# A nanobody against a Peptoniphilus PF11148 family protein

A phenylalanine projects from a helix of the target, a PF11148 family protein from Peptoniphilus, at a site it shares with a strand and a loop. Our binder is a nanobody, numbered sequentially rather than by an antibody scheme. Nothing here is measured: all structures and effects come from computational prediction.

Target sequence: MITKRSVRFRLKDETAKVFSVTFDNPKEDIKQADIAAFNSFVMENDIFRPYGAKVASLVGAELVTVTRTDIK

Starting nanobody: QVQLVESGGGLVQAGGSLRLSCTASGYTFNPDGTAWYRQAPGKERELVAAISYDDSTKYADSVKGRFTISRDNTKNTVSLQMDSLKPEDTAVYYCNAILRDTRTGTFHGFWGQGTQVTVSS

Here is the predicted structure of the unmutated complex.
Amino acid sequence: MITKRSVRFRLKDETAKVFSVTFDNPKEDIKQADIAAFNSFVMENDIFRPYGAKVASLVGAELVTVTRTDIK
Amino acid sequence: QVQLVESGGGLVQAGGSLRLSCTASGYTFNPDGTAWYRQAPGKERELVAAISYDDSTKYADSVKGRFTISRDNTKNTVSLQMDSLKPEDTAVYYCNAILRDTRTGTFHGFWGQGTQVTVSS
Repeated sequence: MITKRSVRFRLKDETAKVFSVTFDNPKEDIKQADIAAFNSFVMENDIFRPYGAKVASLVGAELVTVTRTDIK
Repeated sequence: QVQLVESGGGLVQAGGSLRLSCTASGYTFNPDGTAWYRQAPGKERELVAAISYDDSTKYADSVKGRFTISRDNTKNTVSLQMDSLKPEDTAVYYCNAILRDTRTGTFHGFWGQGTQVTVSS
């Protein structure tokens, strides 16, 4: 059995381009403080411009879990 | 398969110094942005310092003039030099980074596990 967990943040820049930042294999459950810190990092402090434009909004955040079970 | 590892924490007397390091384990990734956060018991996690891919920097008001964030681009290492430490700086310090995955063109965020910094009075 293989289990994979990730958190995906969906973002939009000031030109309305949408993109995602994914955190793979988080050690523990994501807390509101982690979301707030990420939001501060990318939006309030403007230190990440993947396409040249400022990040304008957090569109969403989701926990993604993948579970695999052998079929015999 | 990229991991962030923090190091350099410990116990130090007020007025002392520590140097924290944040190292990415995957050579195929270059960070687009890196920040240090800290969280003291019973308090919210706060930004301490950040450095962008173009080496511009930002600092929390409480650490300006005492802390210096720097990057070694040849090793994908980001360091936080902490001087003139105060008991109020006692916290778990976390490294956070955003990297572009050159295989897929996607962005990946990483949180470190944290390193304890304790400043005794």

That phenylalanine is the target's Phe41. Initially the nanobody's CDR1 and CDR2 meet the helix and loop, while CDR3 pairs with the strand at the target's Thr22. Every substitution is on the binder, and each variant is compared with the parent sequence, the best design so far.

## The target's helix and loop

With Ser52Asn, the complex is predicted to hold about as before. Like serine, the asparagine rests on the target's Ile47, and its longer amide adds a hydrogen bond to the backbone of target Asp46. Binder Tyr37, however, loses its bond to the backbone of target Phe41. The parent stays.

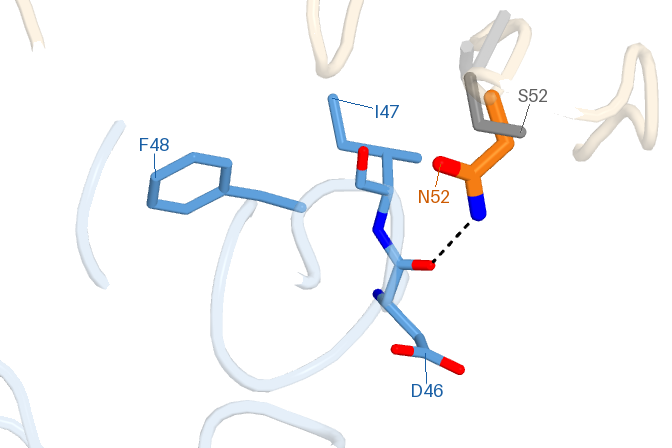
Ser52Asn beside target Asp46, Ile47 and Phe48, with the old side chain gray, the new one orange and target residues blue. Each close-up shows one of several predicted models, with close polar atoms joined by dashes; a bond that most other predictions lack is treated as absent in the text.

For Asp32Val, Thr34Val, Ala35Leu and Phe110Arg together, predicted affinity comes out even. Leu35 extends alanine's contact with target Phe41 to Asn45 and Ile47, and Arg110 forms a salt bridge with target Asp24. Val32 still meets target Phe48, while Val34 has no steady partner. Losses elsewhere, including binder Phe107's contact with target Tyr51, may offset the gains. Nothing is kept.

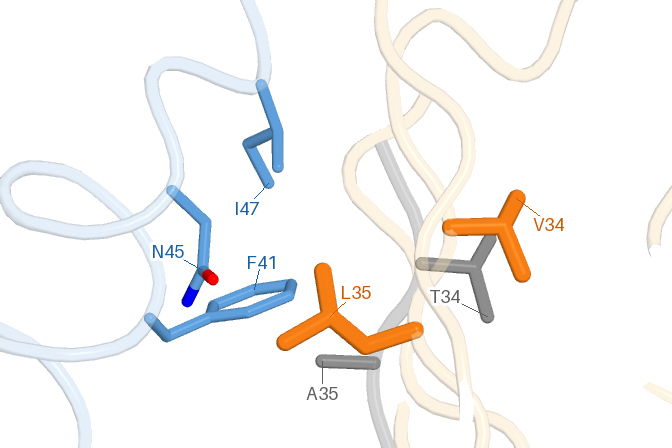
Ala35Leu and Thr34Val near target Phe41, Asn45 and Ile47.

Gly33Leu and Thr106Asp on the binder: predicted binding goes up. Glycine only grazes the target's Phe41, whereas leucine lies against Phe41, Asn45, Ile47 and Phe48. Position 106 makes no steady contact either way. Covering this largely hydrophobic patch is the likelier explanation, though neither substitution is tested alone. Both enter the parent sequence.

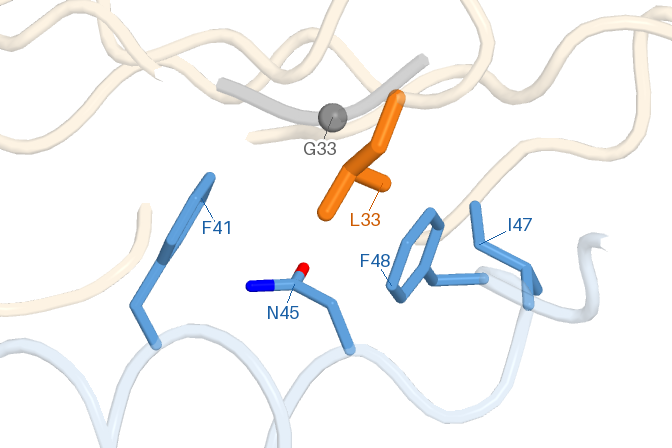
Gly33Leu among target Phe41, Asn45, Ile47 and Phe48.

## CDR3 along the target strand

Owing to Asp32Glu, Ser56Asp, Phe107Leu and Gly109Ala, the modelled complex strengthens. Positions 32 and 56 keep their target partners, Phe48 and Ile47. Leu107 gives up the target's Tyr51 but still covers Phe19, Val21 and Pro50. Positions 107 and 109 retain their backbone hydrogen bonds to target Thr22, and binder His108 gains a bond to target Asp24. Alanine, less flexible than glycine, may steady this pairing. All four carry forward and share the credit.

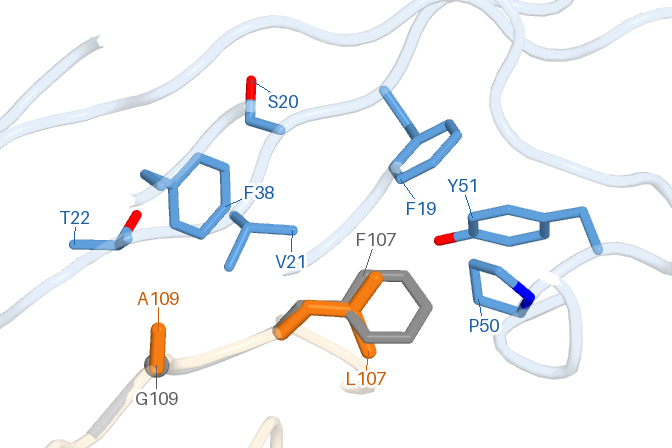
Phe107Leu and Gly109Ala by target Phe19, Val21, Thr22, Pro50 and Tyr51.

With Ile51Thr, Ser52Thr and His108Asn, predicted affinity falls far behind, and no reliable binding arrangement emerges. In the parent, Ile51 and Ser52 lie by the target's Ile47, and His108 bonds to its Asp24. Asparagine might not reproduce that bond, but the cause cannot be isolated. The variant is dropped.

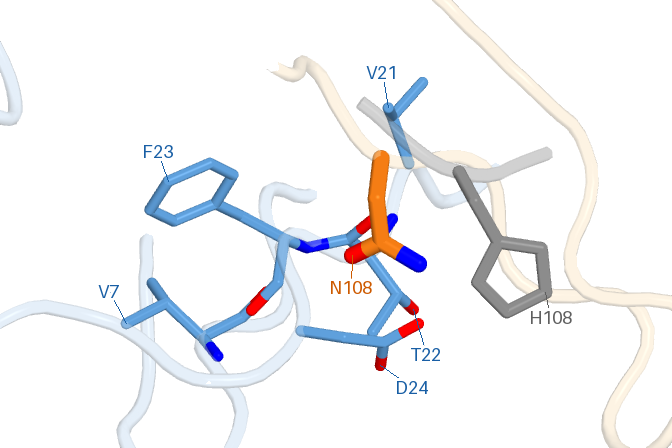
His108Asn laid onto the parent's pose near target Thr22, Phe23 and Asp24.

Leu107Thr, Ala109Thr and Phe110Leu: expected binding drops sharply, and the model cannot place the nanobody with confidence. Threonine at 107 offers a shorter, more polar side chain to the target's Phe19, Val21 and Pro50, plausibly a poor exchange. The other substitutions also alter the segment that pairs with target Thr22. None is kept.

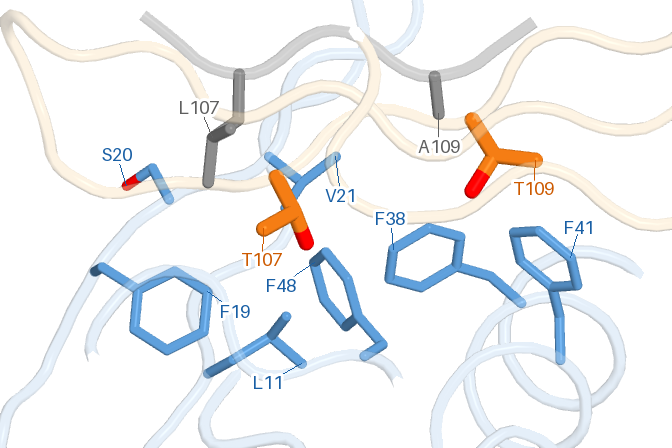
Leu107Thr and Ala109Thr laid onto the parent's pose near target Phe19, Val21, Phe38 and Phe41.

## The rim of the interface

Owing to Asn30Ile, the complex is predicted to strengthen. Neither side chain touches the target steadily, although binder Arg100 gains a hydrogen bond to target Tyr51. Direct contacts do not explain the result; an effect on the shape of CDR1 is possible. Ile30 joins the parent sequence.

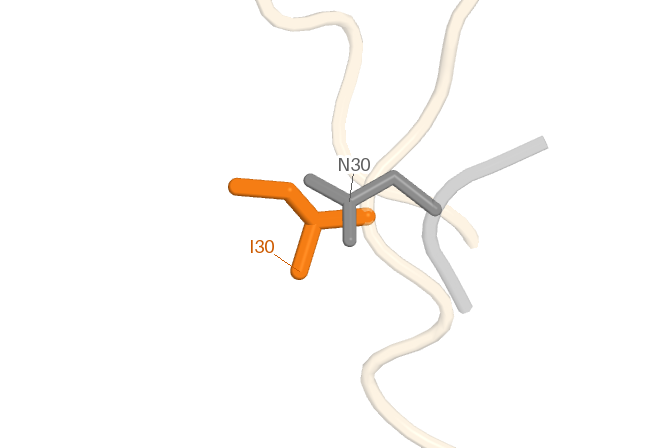
Asn30Ile, with no target residue close enough to draw.

The computed affinity of the Phe110Tyr variant comes out behind. Phenylalanine brushes the target's Phe23, and tyrosine instead brushes Asp24. The added hydroxyl finds no hydrogen bond with the target, but such faint contacts hardly explain the loss. Phe110 stays.

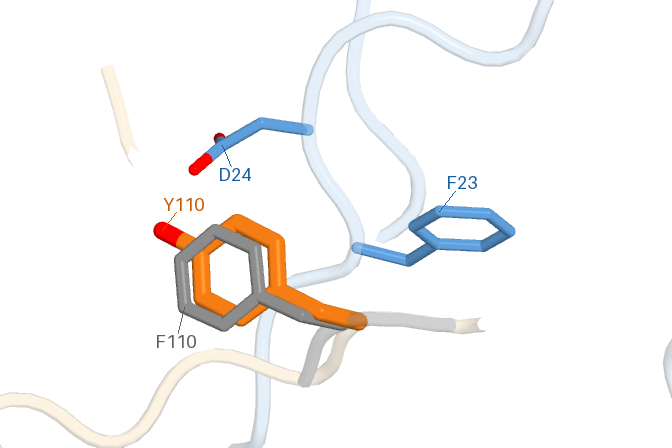
Phe110Tyr beside target Phe23 and Asp24.

Glu32Gln, Ala50Pro, Asp56Glu and Phe110Met: predicted binding goes down. Glu32 now reaches both Phe48 and Pro50 of the target, and glutamine keeps only Phe48. The new proline presses closer to target Asn45 and Ile47, while positions 56 and 110 keep their partners. Binder Lys58 loses its bond to the backbone of target Glu44. No single cause stands out, and the parent stands.

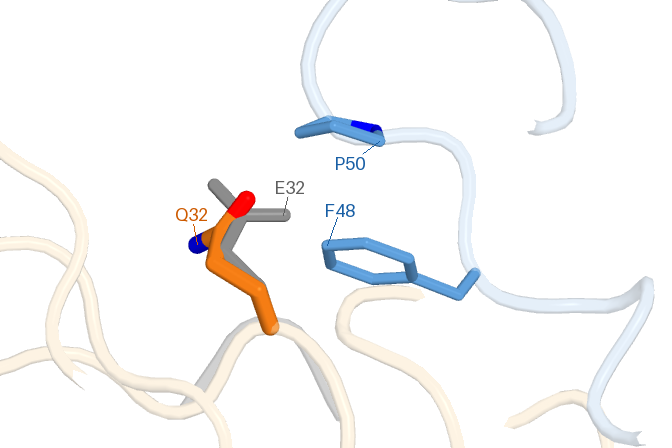
Glu32Gln beside target Phe48 and Pro50.

## The hydrophobic patch and its flanking loops

With Leu33Pro, Asp56Gly, Ile98Val and Leu107Ile, the predicted complex weakens greatly and has no dependable geometry. In the parent, Leu33 and Ile98 both cover the target's Phe41 and Phe48, Asp56 rests on its Ile47, and Leu107 on its strand. Shortening or reshaping them all probably spoils the hydrophobic fit. The set is discarded.

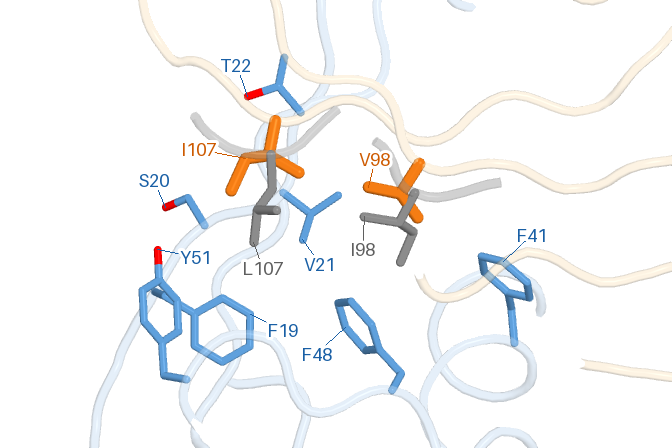
Leu107Ile and Ile98Val laid onto the parent's pose near target Phe19, Val21, Phe41 and Phe48.

For Ser52Asn, Tyr53Lys and Thr102Leu, expected affinity comes out level with the parent. Asn52 adds a hydrogen bond to the backbone of target Ile47, and binder Asp56 gains a salt bridge with target Arg49. Lys53 approaches that same arginine, where like charges could offset the benefit. Position 102 remains without steady contact. The parent is unchanged.

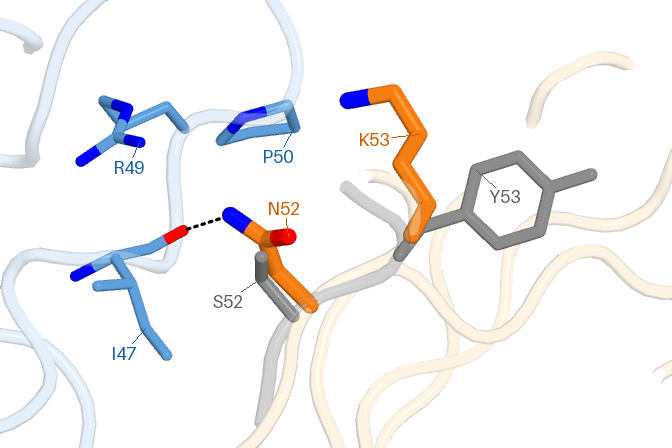
Ser52Asn and Tyr53Lys near target Ile47, Arg49 and Pro50.

Ala50Gln, Asp56Val and His108Ser: predicted binding falls steeply, with the placement left uncertain. Glutamine adds bulk where alanine skims the target's Asn45 and Ile47, valine removes a charge beside Ile47, and serine may be too short for histidine's bond to target Asp24. Any of these could matter, and none is retained.

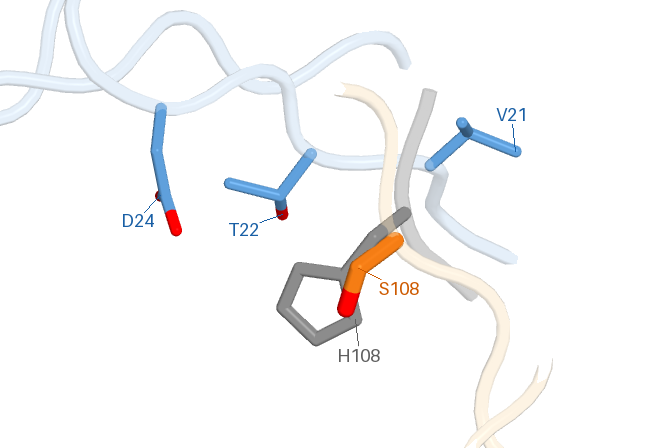
His108Ser near target Val21, Thr22 and Asp24.

With Tyr53Lys, Leu107Phe and Ala109Gly, the modelled complex weakens greatly. Lys53 finds no steady partner, and the other two substitutions restore starting residues. Phe107 regains the target's Tyr51 and adds a backbone bond to its Ser20, but binder Tyr37 loses its hold on target Phe41 and Glu44, and binder Leu33 leaves target Asn45. Better local contact may come at the expense of the overall seating. The parent stays.

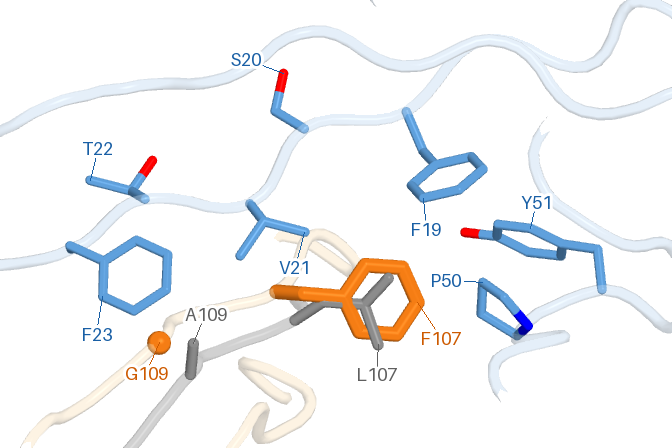
Leu107Phe and Ala109Gly by target Ser20, Val21, Thr22 and Tyr51.

The predicted affinity of the variant carrying Glu32Asp, Ser52Asn, Asp56Thr and Asp101Asn comes out far behind. The shorter Asp32 scarcely reaches the target's Phe48 and Pro50. Asn52 again bonds to the backbone of target Ile47, Thr56 stays against that residue, and position 101 has no steady contact. Lost reach and lost negative charge are both candidate causes. The variant is set aside.

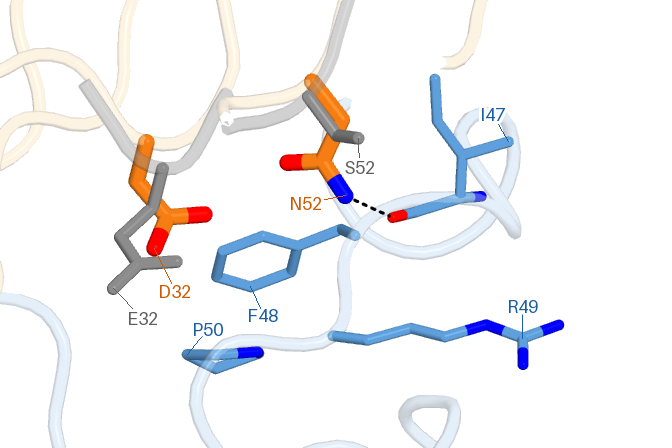
Glu32Asp and Ser52Asn near target Ile47, Phe48, Arg49 and Pro50.

Ser52Asn, Asn96Asp and Thr102Leu: predicted binding goes up. Asn52 bonds to the backbone of target Ile47, Asp96 touches target Phe41 as asparagine does, and Leu102 has no steady partner. Binder His108 also settles against target Thr22. The earlier variant sharing Asn52 and Leu102 comes out even, so adding Asp96 or keeping Tyr53 may make the difference; the contacts do not say which. All three substitutions carry forward.

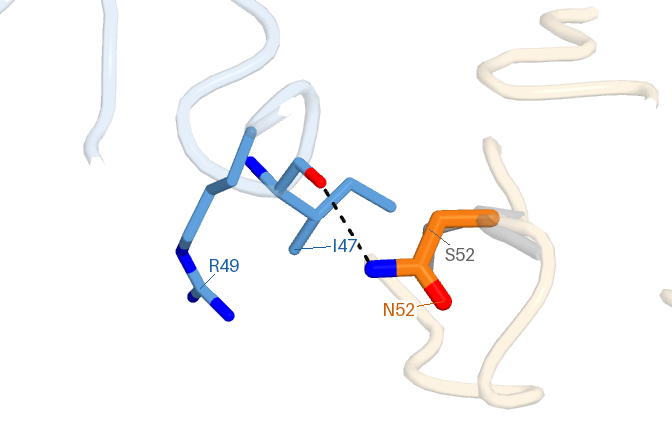
Ser52Asn beside target Ile47 and Arg49.

## Binder positions 50 and 109

With Ala50Pro alone, the complex is expected to hold as before. The compact ring sits more firmly on the target's Ile47 than alanine does, while binder Lys58 loses its bond to the backbone of target Glu44. The two effects may cancel, and Ala50 stays.

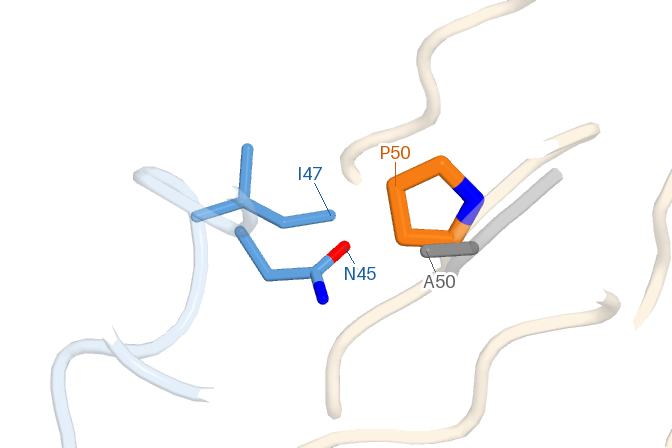
Ala50Pro beside target Asn45 and Ile47.

The modelled affinity of the Ala109Val variant comes out even. Valine preserves the backbone bond to target Thr22 and reaches the target's Val21, Phe23, Phe38 and Phe41, though binder His108 loses its packing against target Thr22. This hydrophobic recess apparently accepts valine without rewarding it. Ala109 remains.

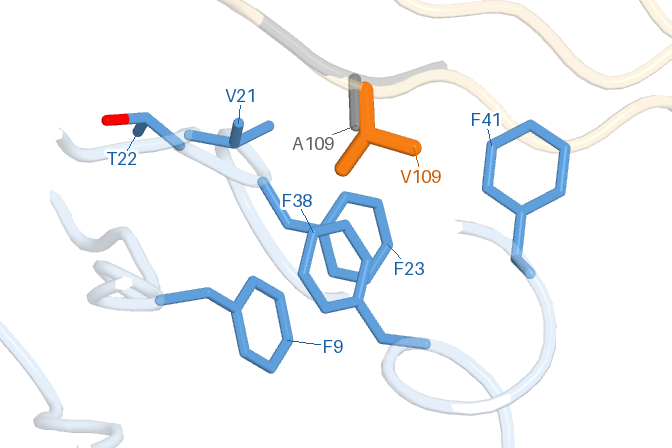
Ala109Val among target Val21, Phe23, Phe38 and Phe41.

Thr57Arg, Asp96Thr and Ala109Asp: computed binding is far down, with no trustworthy arrangement. In the parent, Thr57 grazes the target's Ile47 and Asp96 touches its Phe41. Aspartate at 109 would point a charge into the hydrophobic recess just described, a plausible but unproven cause. The parent is retained.

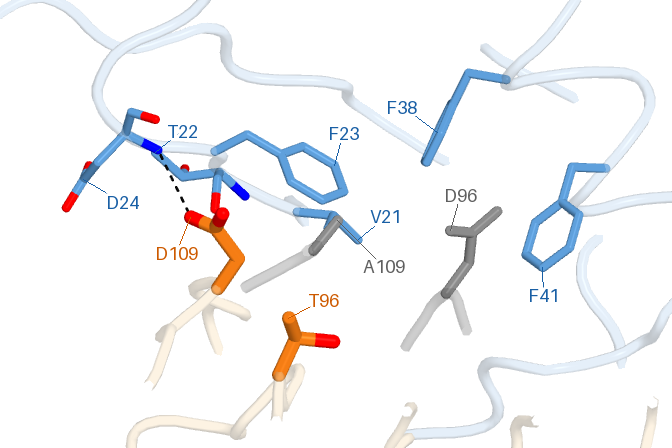
Ala109Asp and Asp96Thr near target Val21, Phe23, Phe38 and Phe41.

Owing to Ala50Phe, the predicted complex weakens greatly, and the model no longer settles on a convincing placement. Alanine only skims the target's Asn45 and Ile47, and proline is tolerated here, so the aromatic ring probably exceeds the available room. Ala50 is kept.

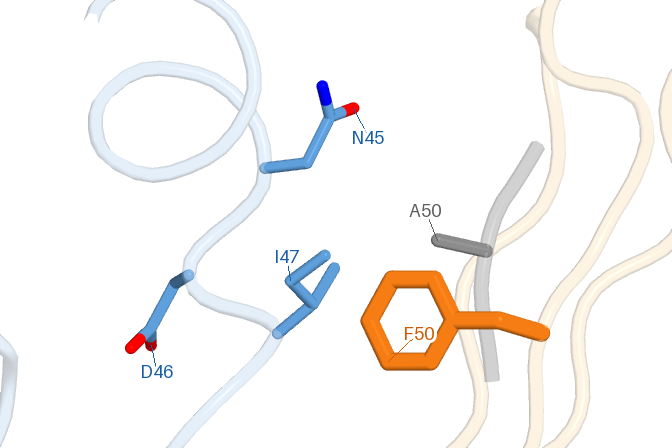
Ala50Phe beside target Asn45, Asp46 and Ile47.

## The whole interface

The best design is the parent sequence formed by Ser52Asn, Asn96Asp and Thr102Leu, which also carries Asn30Ile, Asp32Glu, Gly33Leu, Ser56Asp, Thr106Asp, Phe107Leu and Gly109Ala. Its interface is modelled confidently, and its predicted binding is far better than that of the starting nanobody.

Final nanobody: QVQLVESGGGLVQAGGSLRLSCTASGYTFIPELTAWYRQAPGKERELVAAINYDDDTKYADSVKGRFTISRDNTKNTVSLQMDSLKPEDTAVYYCDAILRDLRTGDLHAFWGQGTQVTVSS

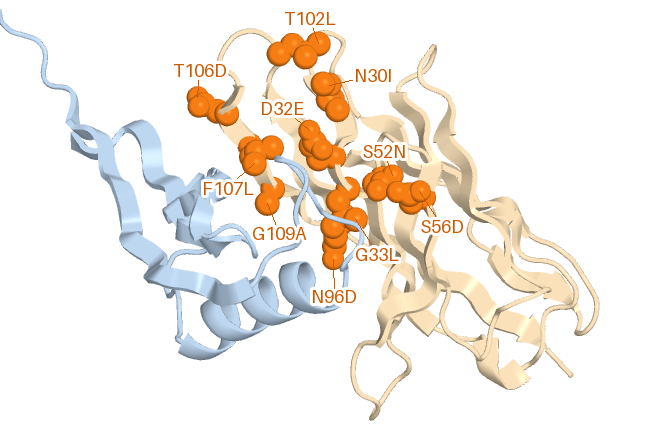
The final complex, with the target pale blue, the binder pale orange and side chains that differ from the start as orange spheres.

The predictions favor hydrophobic cover for the target's Phe41, Ile47 and Phe48, supplied chiefly by binder Leu33 and Ile98, with framework Tyr37 and Trp111 also against the helix. Along the strand, they favor backbone pairing with target Thr22, leucine at binder position 107, and a small nonpolar residue, alanine or valine, at 109.

Polar side chains occupy the rim. In binder-to-target order, His108 bonds to Asp24, Asn52 to the backbone of Ile47, and Arg100 to Tyr51 and the backbone of Pro50. Asp56 and Lys58 form salt bridges with Arg49 and Asp46, and Glu32 is long enough to reach Phe48 and Pro50. Most of these preferences are inferred from combined substitutions. Binder Ile30 is favored on its own, despite making no steady contact.

The clearest things to avoid in the binder, by these predictions, are a large ring at 50 and tyrosine at 110. More tentatively, they disfavor polar side chains at 107 or 109, replacing His108, and shortening the side chains that cover the target's Phe41 and Phe48.